# Nanobody substitutions at the interface with a bacterial GYF domain-containing protein

The target was a GYF domain-containing protein from Bacteria.

Target sequence: MRFWVFDKRTKKILGPYSVERFKAMPGLLTLDTKVAPEGASRVHDWRKVKDVPVLKGLLDAVGTPENPEVVEPDEPTPPPKR

Starting nanobody, numbered sequentially along the chain: QVQLQESGGGLVQAGGSLRLSCAASGISIRYPLVAWYRQTPGKQRERIAIINTDGTPYYVDSVKGRFTISRDDAKNTMYLQMNSLIPEDTAVYYCNLIRVSDDDANDFWGRGTQVTVSS

The two are predicted to dock like this:
């Protein structure tokens, strides 16, 4: 399953990316990041990551903080599984 | 005020080609998600092509290899090149923009243009 993602920095829509591709791009998602499934393009299909279980689960699994008080010295670099 | 105007539709024989245009005003097409839809009577509107802001296109299988979506950001216009048309392509074609921001998302639709492919 792939998702479009709204990039706040550039104001552009990126993707669509698979869940595995999101795992390889740490820092792209926050709980407030707007996403929509690849096949959807209506306004109500755009939701925050916190309301999208498969993507929220990525953030919960790596323990990425929503605030900057926790600073990792190195980027997480999970190897590609495929 | 946002307005989308399709043009380029019409009657064409099977095997022919058409190019649809969608001119946007009141919104820049650089940032929205840009798509073409089509609808036949009695069916739901179907997204057939979509292009992201970096110009990467995506198509449903039924049009892949025959249709090409593109955008010209300087002219604020998007296009759908339709080649090798078949009668099943007969539909009203709509352009669509989805504008996303930090707080909301808005969609915009054209009025549609009829494409009729005769056998």
């Amino acid at each position: 399953m792939r998702f479009w993602v709204f990039d706040k920095r550039t104001k552009k829509i990126l993707g669509p990316y698979s869940v595995e591709r999101f795992k390889a791009m740490p820092g792209l998602l926050t709980l407030d990041t707007k996403v929509a499934p690849e096949g959807a393009s209506r306004v109500h299909d755009w939701r925050k990551v916190k309301d999208v279980p498969v993507l929220k689960g990525l953030l919960d699994a790596v323990g990425t903080p929503e605030n900057p008080e926790v600073v990792e010295p190195d980027e997480p670099t999970p190897p590609p599984k495929r | 005020q946002v307005q989308l105007q399709e043009s380029g539709g019409g009657l064409v024989q099977a095997g022919g080609s058409l190019r649809l245009s969608c001119a946007a005003s009141g919104i820049s097409i650089r940032y929205p998600l840009v798509a073409w839809y089509r609808q036949t009577p009695g069916k739901q509107r179907e997204r057939i092509a979509i292009i992201n802001t970096d110009g990467t296109p995506y198509y449903v299988d039924s049009v892949k290899g025959r249709f090409t979506i593109s955008r010209d950001d300087a002219k604020n216009t998007m296009y759908l090149q339709m080649n090798s048309l078949i009668p099943e392509d007969t539909a009203v074609y709509y352009c669509n923009l989805i504008r996303v921001s930090d707080d909301d998302a808005n969609d915009f639709w054209g009025r549609g243009t009829q494409v009729t492919v005769s056998s």

All structures were predicted, and every binding outcome was computed from them rather than measured.

## The CDR loops and the target's lysine-rich stretch

Carrying N52E, the binder formed a weaker predicted interaction than the starting design, the initial incumbent. In CDR2, N52 had packed against target W4 and hydrogen-bonded to the backbone of target G15, whereas the variant could not be docked reliably. Glutamate is longer, charged and unable to donate a hydrogen bond, which probably suited this backbone site poorly.

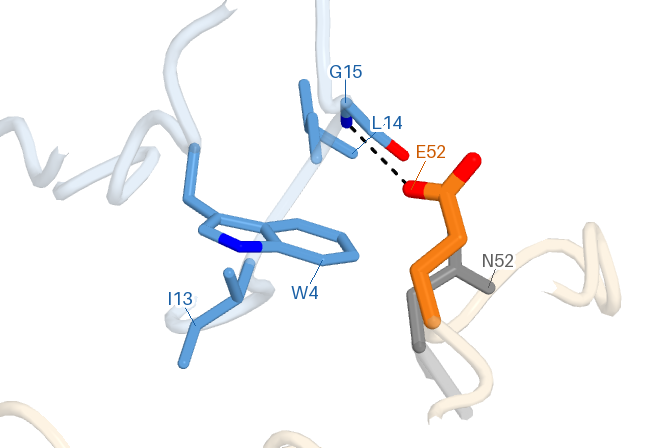
The N52E site beside target W4, I13, L14 and G15, with the old side chain gray, the new one orange and target residues blue. Only one of the repeated predictions is pictured each time, with dashes for its possible hydrogen bonds; the text follows the consensus of the predictions, so the two can differ.

The variant with S101Y, D102E and N106Y in CDR3 matched the incumbent in predicted binding. E102 added a salt bridge to the existing contact with target K8, and binder D103 paired with target K48, but binder A105 lost its packing on target W46. Both tyrosines only grazed the target. Gains and losses may have cancelled, and the substitutions were not retained.

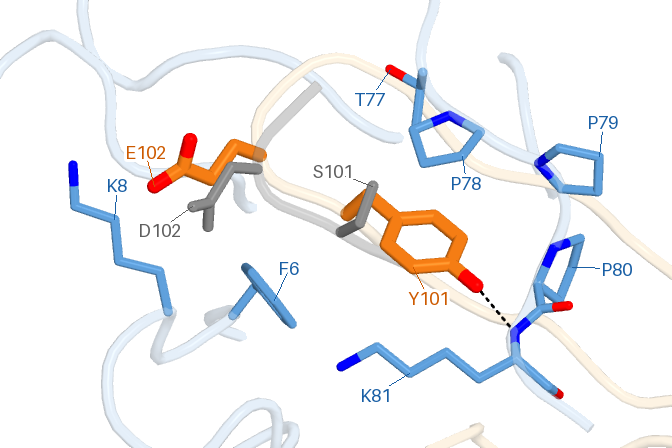
D102E and S101Y near target F6, K8 and T77 to K81, with the old binder laid onto the new pose.

The variant combining Y31I and N96D was modelled as a weaker binder. Y31 in CDR1 had rested against target K11 and K12, while N96 in CDR3 had made no lasting contact. No dependable pose emerged, so either removing the ring from the lysine side chains or introducing a charge at 96 could have been responsible.

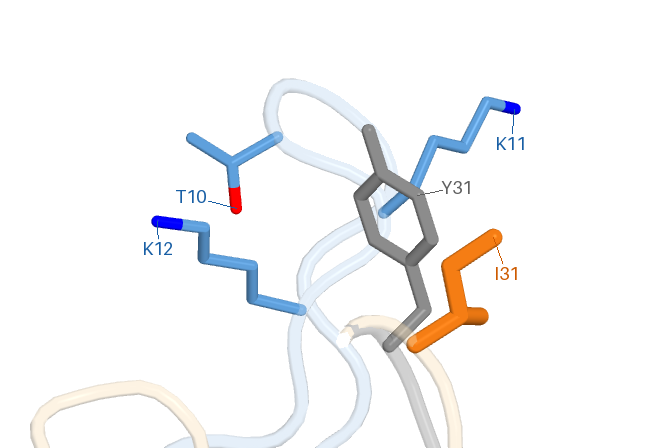
Y31I near target T10, K11 and K12, with the variant laid onto the earlier design's pose.

## CDR2 and the surface from target W4 to P16

The outcome of T56H with Y58F was a predicted gain in binding, and this variant became the incumbent. Position 56 stayed clear of the target, F58 packed on target W4 and P16 as the tyrosine had, and binder T53 gained packing against target I13. A ring without a hydroxyl may suit this nonpolar patch, although neither substitution was tested alone.

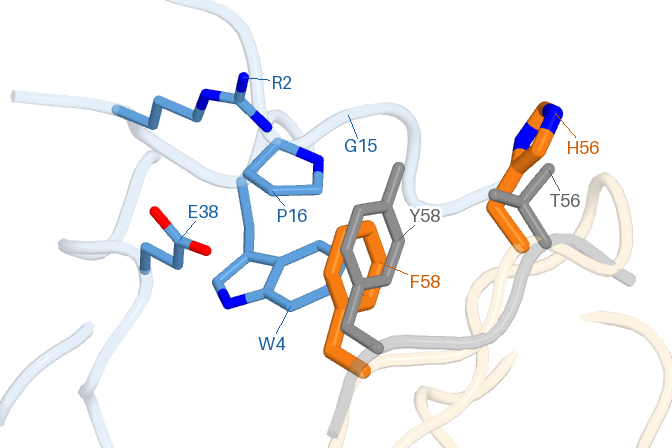
Y58F and T56H with target R2, W4, G15, P16 and E38.

Carrying P32G, I50P and D54G, the binder was predicted to interact more weakly than the incumbent. I50 had packed on target W4, while P32 in CDR1 and D54 had only brushed target I13 and L14, respectively. The variant's placement was uncertain. Glycines loosen loops and proline disrupts strands, so any of the three might have disturbed the binding surface.

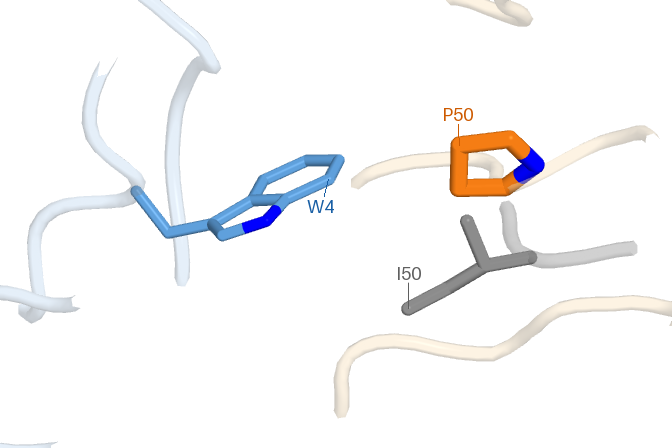
The I50P substitution beside target W4.

The T53S variant far outperformed the incumbent in predicted binding and replaced it. Like threonine, serine packed on target K12 and I13 and hydrogen-bonded to the I13 backbone, but the two main chains now also bonded directly. Removing the methyl group while keeping the hydroxyl plausibly let CDR2 settle closer against this target strand.

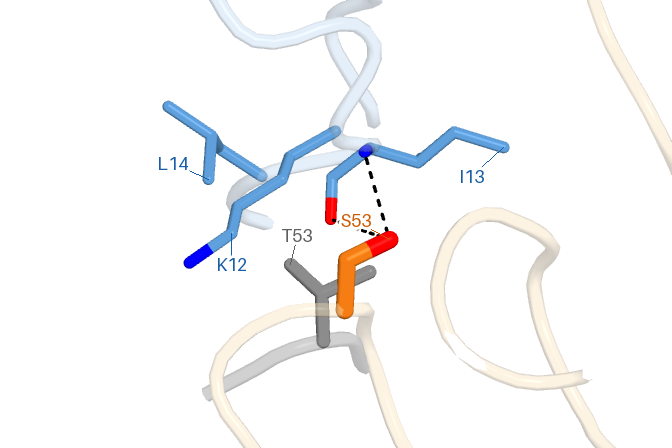
T53S beside target K12, I13 and L14.

The F58M variant, modelled with the target, seemed no different as a binder. Methionine kept the contact with target P16 but exchanged target W4 for E38. A flexible hydrophobic side chain could evidently stand in for the ring, though without advantage, and F58 was kept.

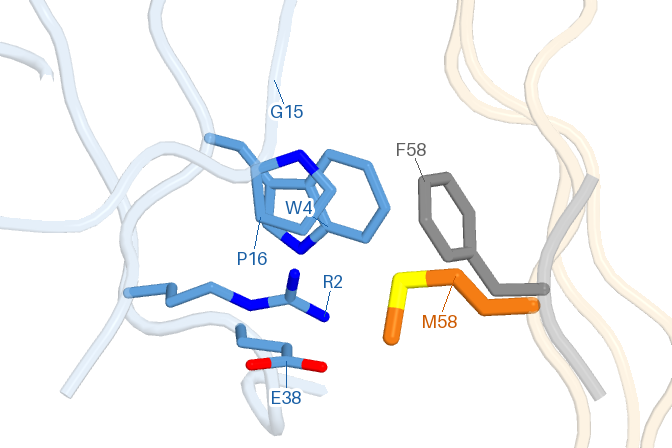
F58M among target R2, W4, G15, P16 and E38.

## CDR3, CDR1 and the target's tryptophans

The outcome of N106P was a large predicted loss of binding. N106 had only skimmed target V43, and proline made no stable contact, but the effects spread along CDR3. Binder I98 shifted from target W46 to S41, D102 lost its packing on target K8, and A105 lost its packing on target V43. Proline's backbone constraint probably reshaped the loop.

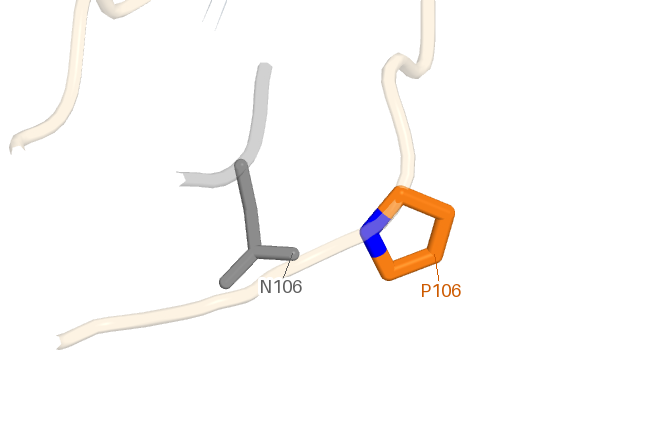
N106P, with the old binder laid onto the new pose and no target residue close enough to be drawn.

Carrying L33K and N106D, the binder formed a far weaker predicted interaction than the incumbent. L33 in CDR1 had packed between target W4 and I13, in contrast to the marginal contact of N106 with target V43. No credible complex was obtained. A charge in the hydrophobic site at 33 was the likelier cause, although the aspartate could have contributed.

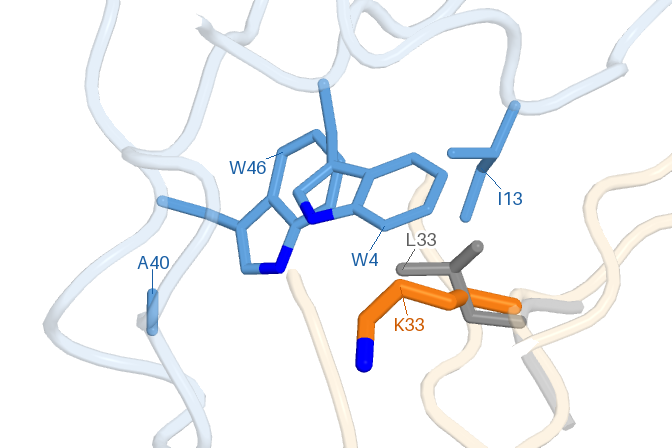
L33K with target W4, I13, A40 and W46.

The I98P variant fell far below the incumbent in modelled binding. I98 had lain against target W46, and with proline the binder could not be positioned with confidence. Proline offers less reach toward the indole ring and lacks a backbone NH, so both the packing and the base of CDR3 may have suffered.

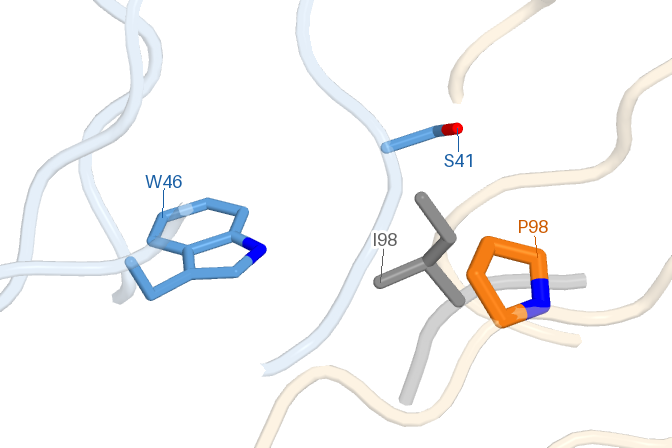
I98P near target S41 and W46.

The N106S variant appeared unchanged in predicted binding and was not carried forward. Serine touched target V43 as lightly as asparagine had. This suggested that the amide contributed little, and that the earlier loss with proline arose from the backbone.

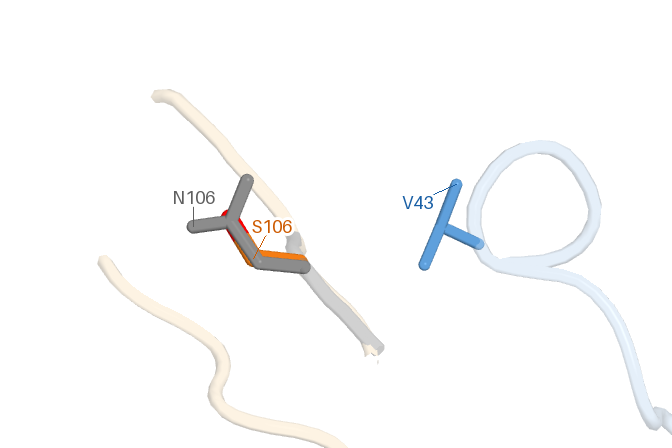
N106S beside target V43.

The outcome of I98M, S101D and D107V together was a predicted gain in binding, making this variant the incumbent. M98 extended the packing on target W46 to S41 and R42, while V107 lay against target R42 where the aspartate had met V43. D101 made a backbone hydrogen bond to target K34, which serine had merely brushed. Binder D102 gained its own backbone hydrogen bond to K34 and a salt bridge with target K11, although binder A105 lost its packing on V43. Methionine's reach and a more acidic loop tip among the target's lysines may both have helped, but no substitution was isolated.

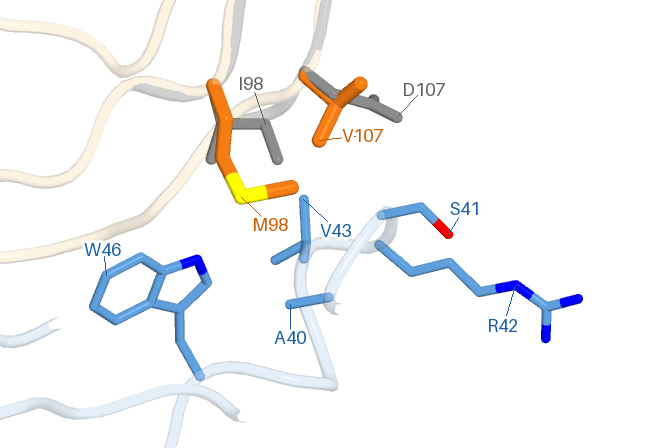
I98M and D107V near target A40, S41, R42, V43 and W46, with the old binder laid onto the new pose.

Carrying Y59L and A105M, the binder interacted less strongly than the incumbent in the prediction. M105 packed on target V43 and W46, which alanine had scarcely reached, and position 59 in CDR2 made no persistent contact with either side chain. The contacts did not explain the loss, and added packing was no guarantee of a gain.

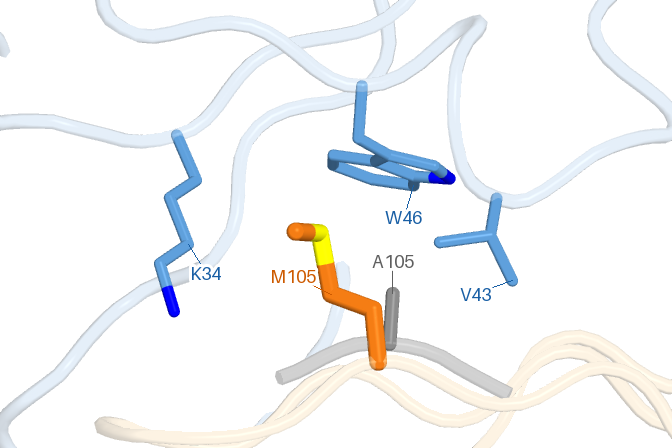
A105M with target K34, V43 and W46.

## The target segment from K11 to G15 and the CDR3 contacts

The N52F variant greatly underperformed the incumbent in predicted binding. The asparagine had hydrogen-bonded to the backbone of target G15, and its replacement left no trustworthy pose. Phenylalanine cannot make that bond and, like glutamate, is larger, suggesting that the site required a compact polar side chain.

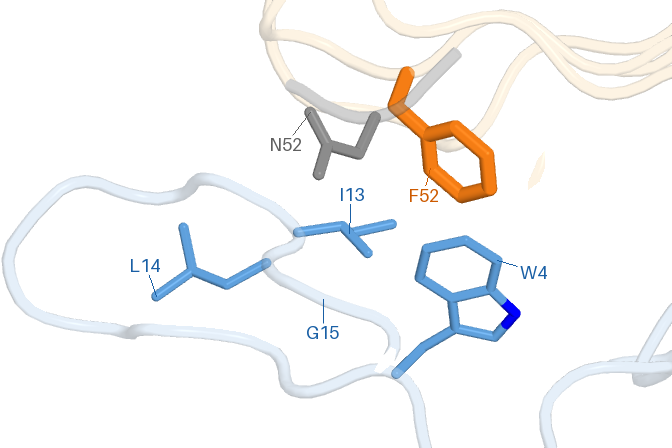
N52F beside target W4, I13, L14 and G15.

The variant with N52Y, H56A and V107Y was modelled as a far weaker binder. In the incumbent, N52 bonded to target G15, V107 packed on target R42 and H56 had no regular partner. The variant's binding mode was unresolved. Given the other results at 52, tyrosine there could have sufficed to cause the loss, leaving the effects at 56 and 107 unknown.

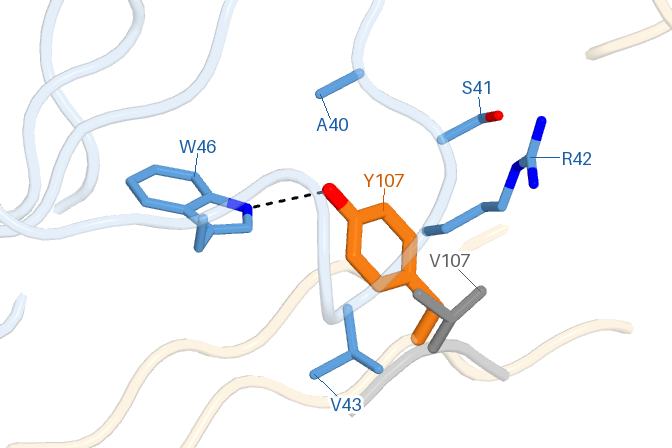
V107Y with target A40, S41, R42, V43 and W46.

The outcome of Y31T, D101Y and N106S was a predicted loss of binding. T31 packed on target K11 and K12, where tyrosine had contacted K11, and S106 still only grazed target V43. Y101 lost the backbone hydrogen bond to target K34 and lay loosely near K34 and F6. As N106S alone had been neutral in an earlier incumbent, the cause probably lay at 101 or 31.

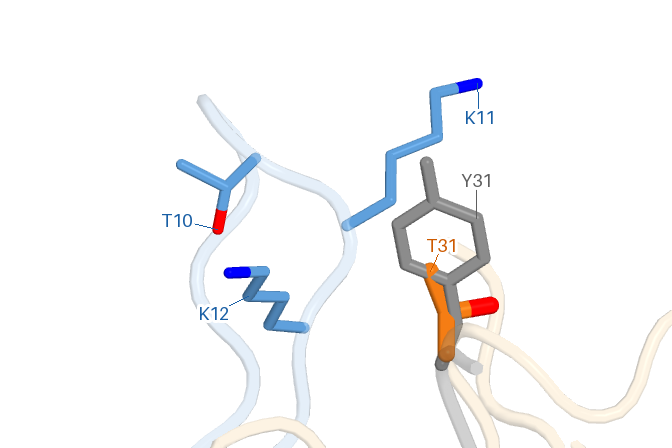
Y31T near target T10, K11 and K12.

## The interface as a whole

The best design carried T53S, T56H, Y58F, I98M, S101D and D107V. It was predicted to bind far better than the starting nanobody, with a confidently modelled interface.

Final sequence: QVQLQESGGGLVQAGGSLRLSCAASGISIRYPLVAWYRQTPGKQRERIAIINSDGHPFYVDSVKGRFTISRDDAKNTMYLQMNSLIPEDTAVYYCNLMRVDDDDANVFWGRGTQVTVSS

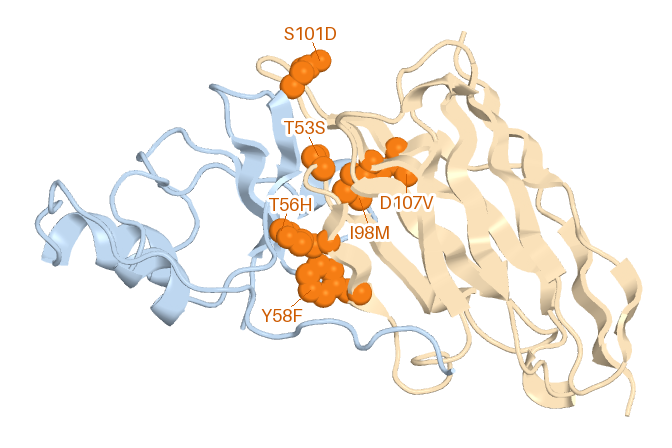
The final complex, with the target pale blue, the binder pale orange and side chains that differ from the start as orange spheres.

The predictions favored hydrophobic side chains over the target's tryptophans. Binder L33, I50 and F58 covered target W4, with methionine tolerated at 58, while binder M98 and V100 covered target W46. V100, which was never varied, also reached target F6, I13 and K34.

Along the target backbone at I13 and G15, the models preferred small polar residues: asparagine at binder position 52 and serine at 53, the latter giving the clearest single gain. Around this core, binder D54 and D102 formed salt bridges with target K12 and K11, and D101 and D102 made backbone hydrogen bonds to target K34. Binder Y31 rested on target K11, and framework R47 bonded to the backbone of target E38.

The predictions argued against larger residues at binder position 52 and proline at 98 or 106. Less certainly, because these came with other substitutions, they disfavored a charge at 33, proline at 50 and replacement of Y31 or D101. Extra bulk at the CDR3 margin, at 105 or 106, brought no predicted benefit in the combinations tried.